The surface covered by this nanobody is a largely hydrophobic helix face, together with the loops and acidic C-terminus around it, on a helix-turn-helix domain-containing protein from Aeromonas. The structures and binding outcomes here all come from prediction, and none has been measured.

Target sequence: MKEETTMSDEEIYFPNEVIWLQFEQGLSLLAAWRGNRGLSQAELADRLGISLGELVVMEQPDYQLTRQQLALLAEALNIQHEHLTD

Starting nanobody: AVQLQASGGGFVQPGGSLRLSCAASGFTSSIRIAGWFRQAPGKEREFVSYIKWSRPFTYYEDSVKGRFTISRDNSKNTVYLQMNSLRAEDTATYYCAARALRYSEVGSGFGVYWGQGTQVTVSS

This is the structural model for those sequences.
Amino acid sequence: MKEETTMSDEEIYFPNEVIWLQFEQGLSLLAAWRGNRGLSQAELADRLGISLGELVVMEQPDYQLTRQQLALLAEALNIQHEHLTD
Amino acid sequence: AVQLQASGGGFVQPGGSLRLSCAASGFTSSIRIAGWFRQAPGKEREFVSYIKWSRPFTYYEDSVKGRFTISRDNSKNTVYLQMNSLRAEDTATYYCAARALRYSEVGSGFGVYWGQGTQVTVSS
């Protein structure tokens, strides 16, 4: 889809902290949102029903979240699917 | 070495337009996102816009929506900011930044790189 940004602007909002965690600390988008939500990696892993080690892998910069992982994370972080897509 | 070079600033009247460019050089790994930030005298640096490098996604700070457009040309490793309908409060030094993959001895990480600023002055 060559014009996805038009519909995203009206429904997608990023807190300044999430933006700055990515640009000041170099966090992945997932790690930035988890930090914004005040969750440790262990706490988020528990919400997802996965191991801490699995979440750590998912937060790596080169990890590509699956569609199912995106859906679970959006629910656990109380955000939309589009908030986590790079 | 990795460098980001911002250019295109200048003096313009309210309602005018400018186009900023940010040329990236020396990157051996993939840029993932790039963005524009600005800092007015006596104020903290603030977010303006960012763009994803490999997907058609842009995001804007509320005060610039509808007036500013971020874009990229991956073949030139360059990010642009088209600024229209400029206002006095847009006066600032504009900085570009990029977040890119960086491989190290412990695996991959993100490197964050900042350019030197370009001055935009909006005054009648």
């Amino acid at each position: 889809m060559k014009e996805e940004t038009t519909m995203s602007d009206e429904e997608i909002y990023f807190p300044n902290e999430v933006i700055w965690l990515q640009f000041e600390q170099g966090l992945s988008l997932l790690a930035a949102w988890r930090g914004n939500r005040g969750l440790s990696q262990a706490e988020l892993a528990d919400r997802l029903g996965i191991s801490l080690g699995e979440l750590v892998v998912m937060e790596q910069p080169d990890y590509q979240l699956t569609r199912q992982q995106l859906a679970l994370l959006a629910e656990a972080l109380n955000i939309q699917h589009e908030h986590l897509t790079d | 070495a990795v460098q980001l070079q911002a250019s295109g600033g200048g003096f313009v009247q309210p309602g005018g337009s400018l186009r900023l460019s940010c040329a990236a050089s020396g990157f051996t790994s993939s840029i993932r996102i790039a963005g524009w930030f600005r800092q007015a005298p006596g104020k903290e640096r603030e977010f303006v816009s960012y763009i994803k490098w490999s997907r058609p996604f842009t995001y804007y700070e509320d005060s610039v929506k509808g007036r500013f457009t971020i874009s990229r040309d991956n073949s030139k490793n360059t990010v642009y900011l088209q600024m229209n309908s400029l206002r006095a409060e847009d006066t600032a030094t504009y900085y570009c930044a990029a977040r890119a993959l960086r491989y190290s001895e412990v695996g991959s990480g993100f490197g964050v790189y900042w350019g030197q600023g370009t001055q935009v002055t909006v005054s009648s």

Numbering is sequential along each chain and follows no antibody scheme. The target helix presents I19, W20, Q22 and F23. Its flanking loops supply Y13 and F14, G26 to S28, P61 and D62, and the terminal T85 and D86. Each mutation is made in the binder, on the running best, and is judged against that design.

Trial 1 is Y59E in CDR2, where the tyrosine lies against target Y13, F14 and I19 and hydrogen-bonds to the F14 backbone. Predicted affinity decreases. The glutamate cannot be placed reliably, but a charged group is probably a poor substitute for a ring on this nonpolar patch.

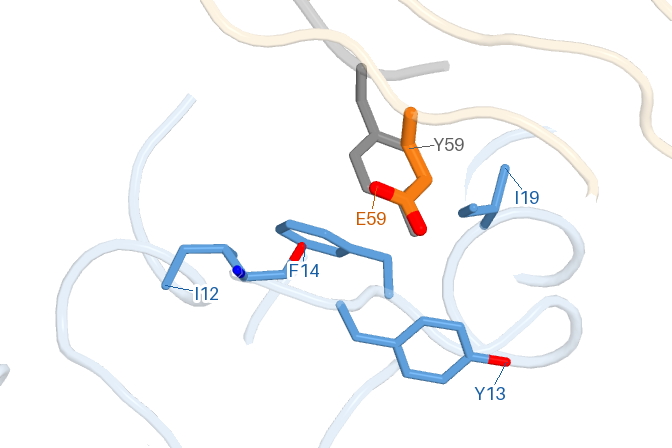
Y59E near target I12, Y13, F14 and I19, with the old side chain gray, the new one orange and target residues blue. Dashes in these pictures mark polar contacts in a single prediction; only those that persist from model to model count as bonds in the text.

Trial 2, G35F, replaces a CDR1 glycine that only grazes target F23. The calculation strongly disfavors it and yields no trustworthy pose. There may simply be no room for a ring here.

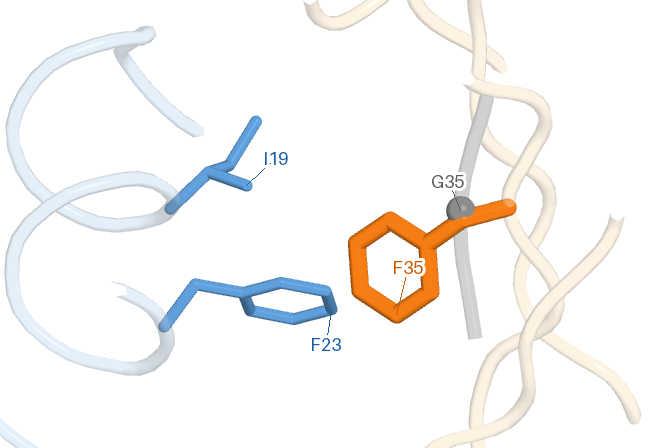
G35F with target I19 and F23.

Trial 3 makes G109I in CDR3, at a glycine in faint contact with target P61. Predicted affinity increases, and this becomes the running best. Isoleucine also just brushes P61, but binder Y103 gains a hydrogen bond to target D62, and binder S108 gains packing on P61 and a bond to the D62 backbone. Binder I33 loses contact with target Q22. The benefit may be indirect, with a less flexible loop positioning its other residues better.

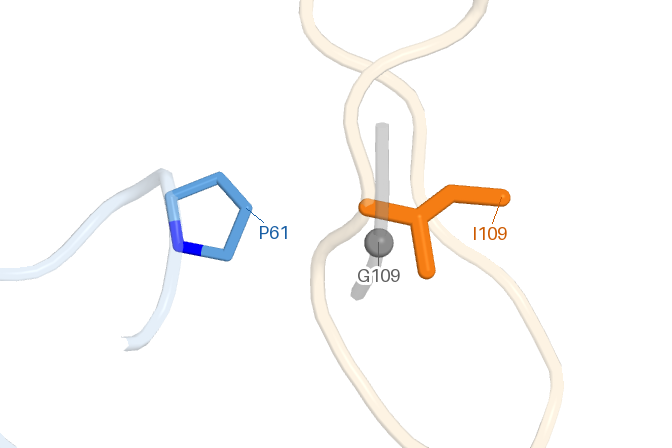
G109I beside target P61.

Trial 4, G35E, returns to the glycine at the edge of target F23. The predicted effect is strongly negative. No dependable binding geometry emerges; crowding is a plausible cause, perhaps compounded by burying a charge.

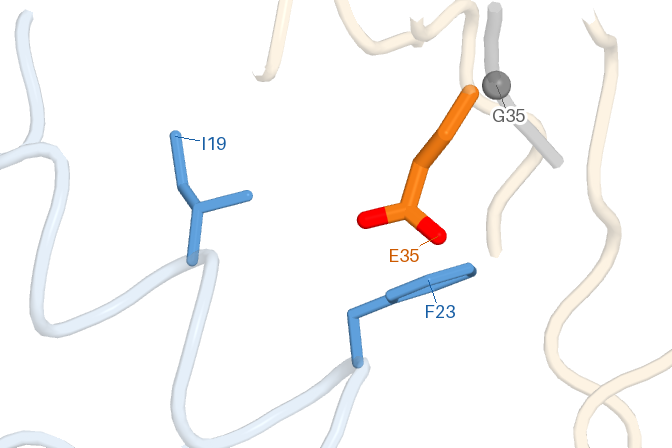
G35E with target I19 and F23.

In trial 5, F57S changes a CDR2 ring that rests on target F14. The variant underperforms badly in silico. Its pose is uncertain, though serine is presumably too small and polar to replace the aromatic contact.

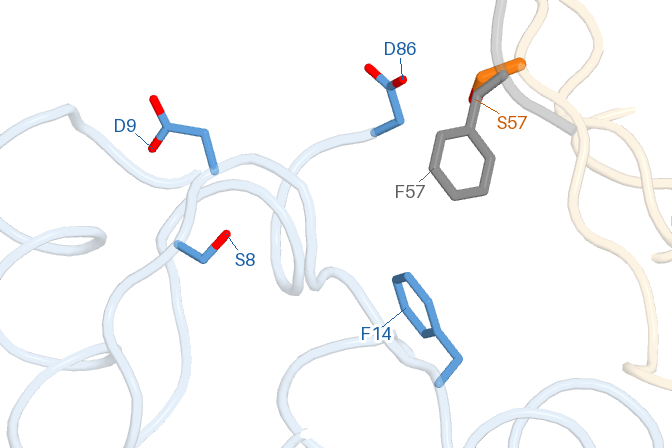
F57S with target S8, D9, F14 and D86.

Trial 6 is S108H in CDR3. The serine sits against target P61 and D62, hydrogen-bonding to both the backbone and side chain of D62. The mutation is predicted to be deleterious. Histidine keeps no stable target contact, and the bonds from binder Y103 to D62 and binder R99 to target Q22 disappear. The larger residue probably cannot fit where serine does.

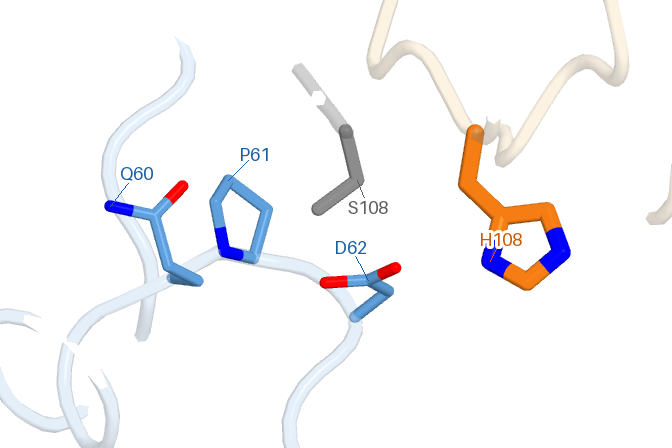
S108H near target Q60, P61 and D62.

Trial 7 introduces Y50R at a CDR2 tyrosine that leans on target F23. Predicted affinity decreases sharply. With no reliable placement for the arginine, a mismatch between its charge and the hydrophobic helix face is only a likely explanation.

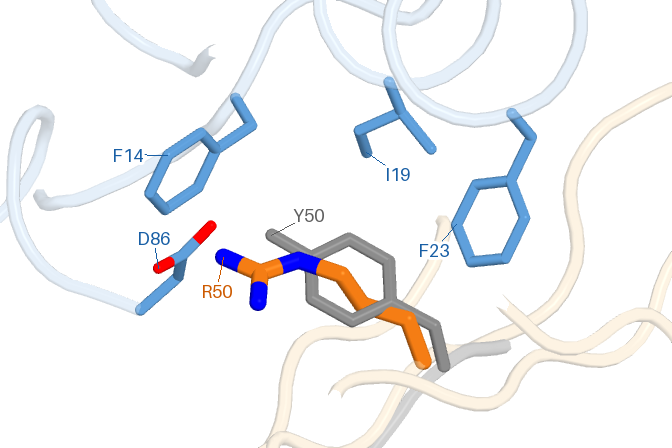
Y50R with target F14, I19, F23 and D86.

Trial 8, K52R, alters a CDR2 lysine that bonds to the backbone of target T85 and touches D86. It is strongly disfavored by the calculation. Arginine keeps the T85 bond, but both it and binder R55 lose contact with D86, and binder Y103 loses its bond to target D62. Although the charge is unchanged, the broader guanidinium group seems to disturb the fit around the target's C-terminus.

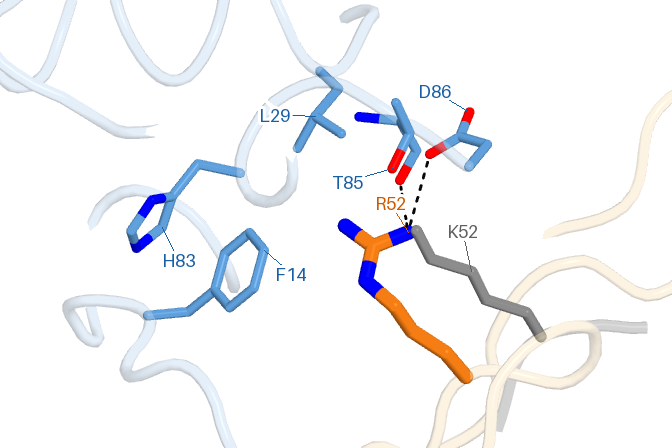
K52R among target F14, L29, H83, T85 and D86.

Trial 9 places G111E in CDR3, where the glycine has no persistent target contact. The predicted effect is positive, so the mutation joins G109I in the running best. Glutamate likewise stays off the target, while binder R99 shifts its packing from target Q22 to G26. These contacts do not explain the gain.

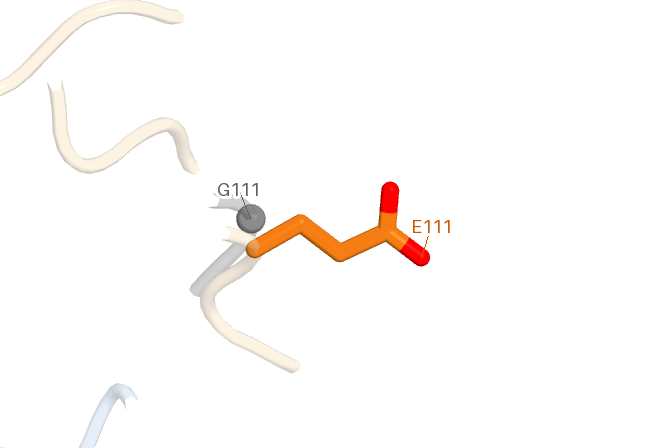
G111E, with no target residue close enough to draw.

Trial 10, S108A, removes the hydroxyl from the serine that contacts target P61 and bonds to D62. Predicted affinity decreases. Alanine still touches both residues but forms neither hydrogen bond, suggesting that those bonds matter beyond small size alone.

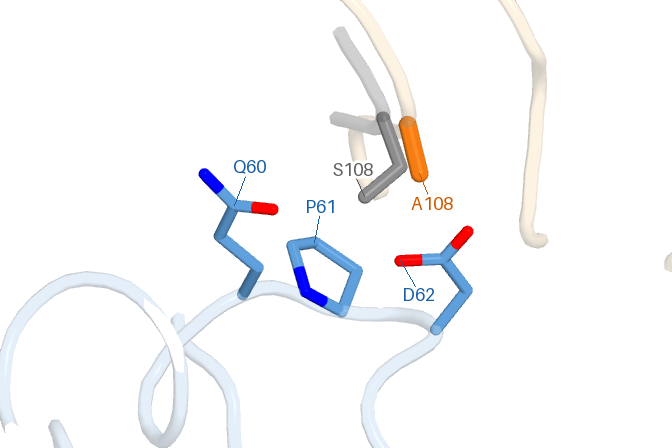
S108A near target Q60, P61 and D62.

Trial 11 tests Y59D at the tyrosine spanning target Y13, F14 and I19. It is predicted to be highly deleterious. Aspartate scarcely reaches these residues and makes no bond to the F14 backbone, so it probably leaves the patch poorly covered.

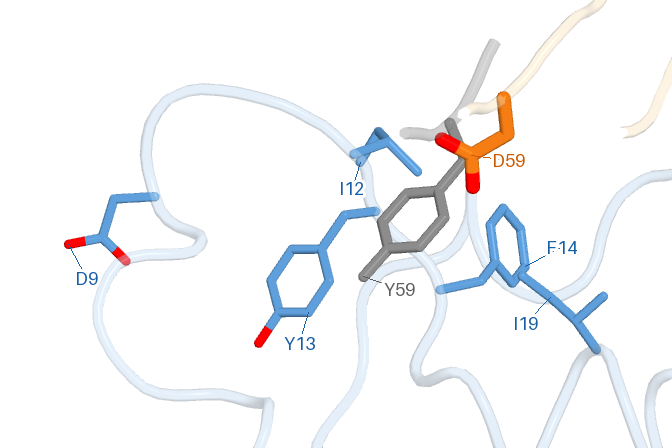
Y59D with target D9, I12, Y13, F14 and I19.

In trial 12, R32E reverses the charge of a CDR1 residue with no lasting hold on the target. The variant outperforms the running best in silico and replaces it. Glutamate makes no steady contact either, but binder framework residue W114 now lies against target F23 and bonds to its backbone. A small shift in docking may be responsible, though how the mutation would cause it is unclear.

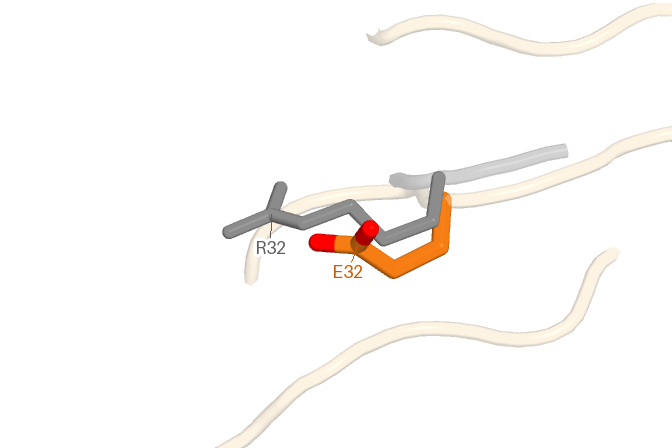
R32E, with no target residue within drawing range.

Trial 13 is Y50K, at a tyrosine that now contacts both target I19 and F23. The predicted effect is large and negative. Lysine touches F23, bonds to target Q22 and forms a salt bridge with target D86. However, the I19 contact goes, binder K52 and R55 lose their bonds to the target T85 backbone, and binder E32 ends up near the like-charged D86. Together with Y50R, this suggests that a cation cannot replace the ring, even when it finds polar partners.

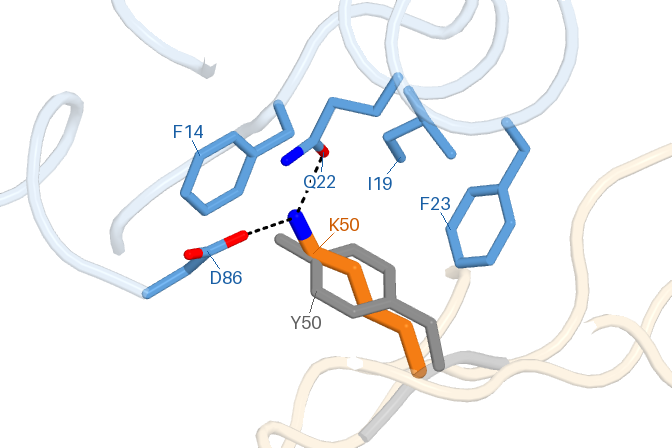
Y50K among target F14, I19, Q22, F23 and D86.

Trial 14, Y59V, again changes the tyrosine covering target Y13, F14 and I19. Predicted affinity decreases markedly. Valine touches only F14, without the backbone bond, and binder W114 releases target F23. Hydrophobicity alone appears insufficient: all the replacements tried here lack tyrosine's long aromatic reach and its hydroxyl.

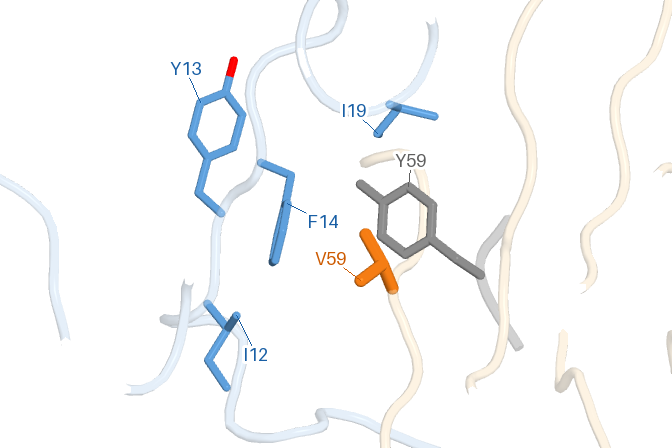
Y59V with target I12, Y13, F14 and I19.

Trial 15 makes L101Y at a CDR3 leucine nestled against target P61 and D62. The calculation disfavors it. Tyrosine retains both contacts, but binder S108 loses its packing on D62 and its bond to that residue's backbone. The extra bulk may displace the serine.

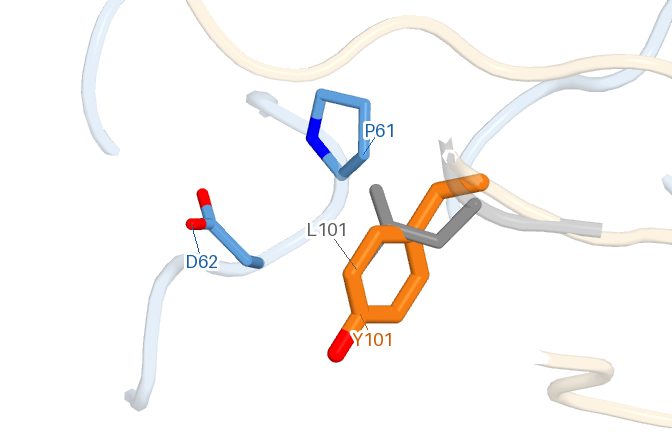
L101Y beside target P61 and D62.

Trial 16, F110V, replaces a CDR3 ring that lies across target G26, L27, S28 and P61. In silico, the variant underperforms by a wide margin. Valine reaches only G26 and P61, and binder Y50 loses contact with target F23. The short side chain probably cannot fill the space between the target loops.

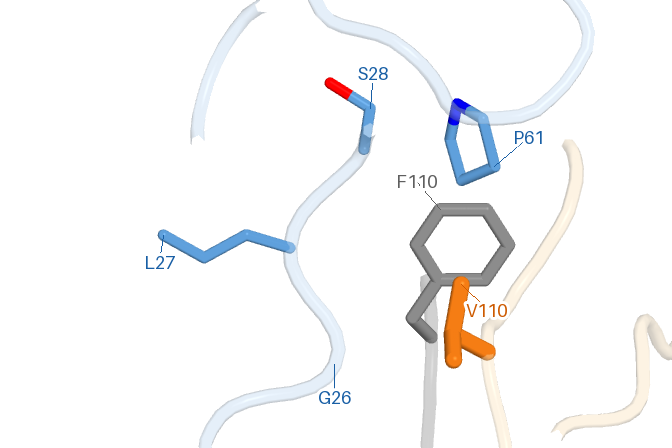
F110V with target G26, L27, S28 and P61.

Trial 17 puts G35V at the glycine that skims target F23. It is predicted to be strongly deleterious. Valine does pack against F23, but binder F37 and Y50 lose their contacts with that ring, and binder I33 parts from target Q22. As with phenylalanine and glutamate, added volume seems to keep the helix from seating properly.

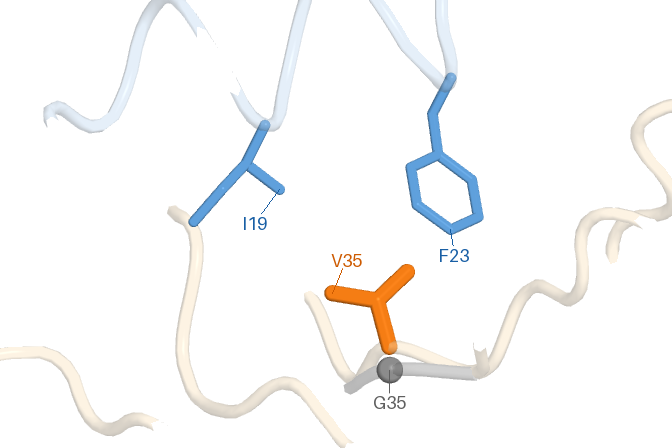
G35V near target I19 and F23, with the old binder overlaid on the new pose.

The best design overall comes from trial 12 and carries R32E, G109I and G111E. Its modelled interface is confident, and its predicted affinity is far above that of the start.

Final sequence: AVQLQASGGGFVQPGGSLRLSCAASGFTSSIEIAGWFRQAPGKEREFVSYIKWSRPFTYYEDSVKGRFTISRDNSKNTVYLQMNSLRAEDTATYYCAARALRYSEVGSIFEVYWGQGTQVTVSS

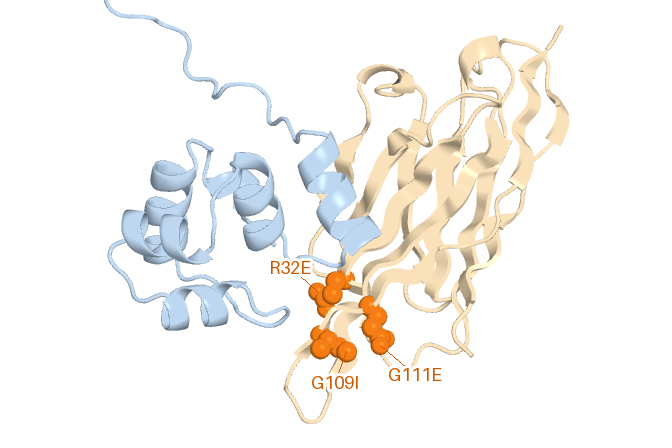
The final complex, with the target pale blue, the binder pale orange and side chains that differ from the start as orange spheres.

Against this target, the predictions favor a close-fitting hydrophobic surface over the helix. Binder I33, F37, R45, F47, Y50, A97, V112 and W114 together cover target I19, W20 and F23, with tyrosine preferred to a cation at binder position 50 and glycine leaving room at 35. The flanking loops call for aromatics: binder F57 and Y59 around target F14, and binder F110 between target G26 to S28 and P61.

At the polar edges, the calculation favors a precise fit: binder K52 and R55 at target T85 and D86, binder R99 at target Q22 and L27, and the small hydrogen-bonding S108, with binder L101 and Y103, at target D62. It also prefers isoleucine at binder position 109 and glutamate at 32 and 111, which make little or no contact and presumably act indirectly. The changes to avoid, by these predictions, are adding bulk at binder positions 35, 52, 101 or 108, removing the hydroxyl at 108, and trading the rings at 50, 57, 59 or 110 for small or charged side chains.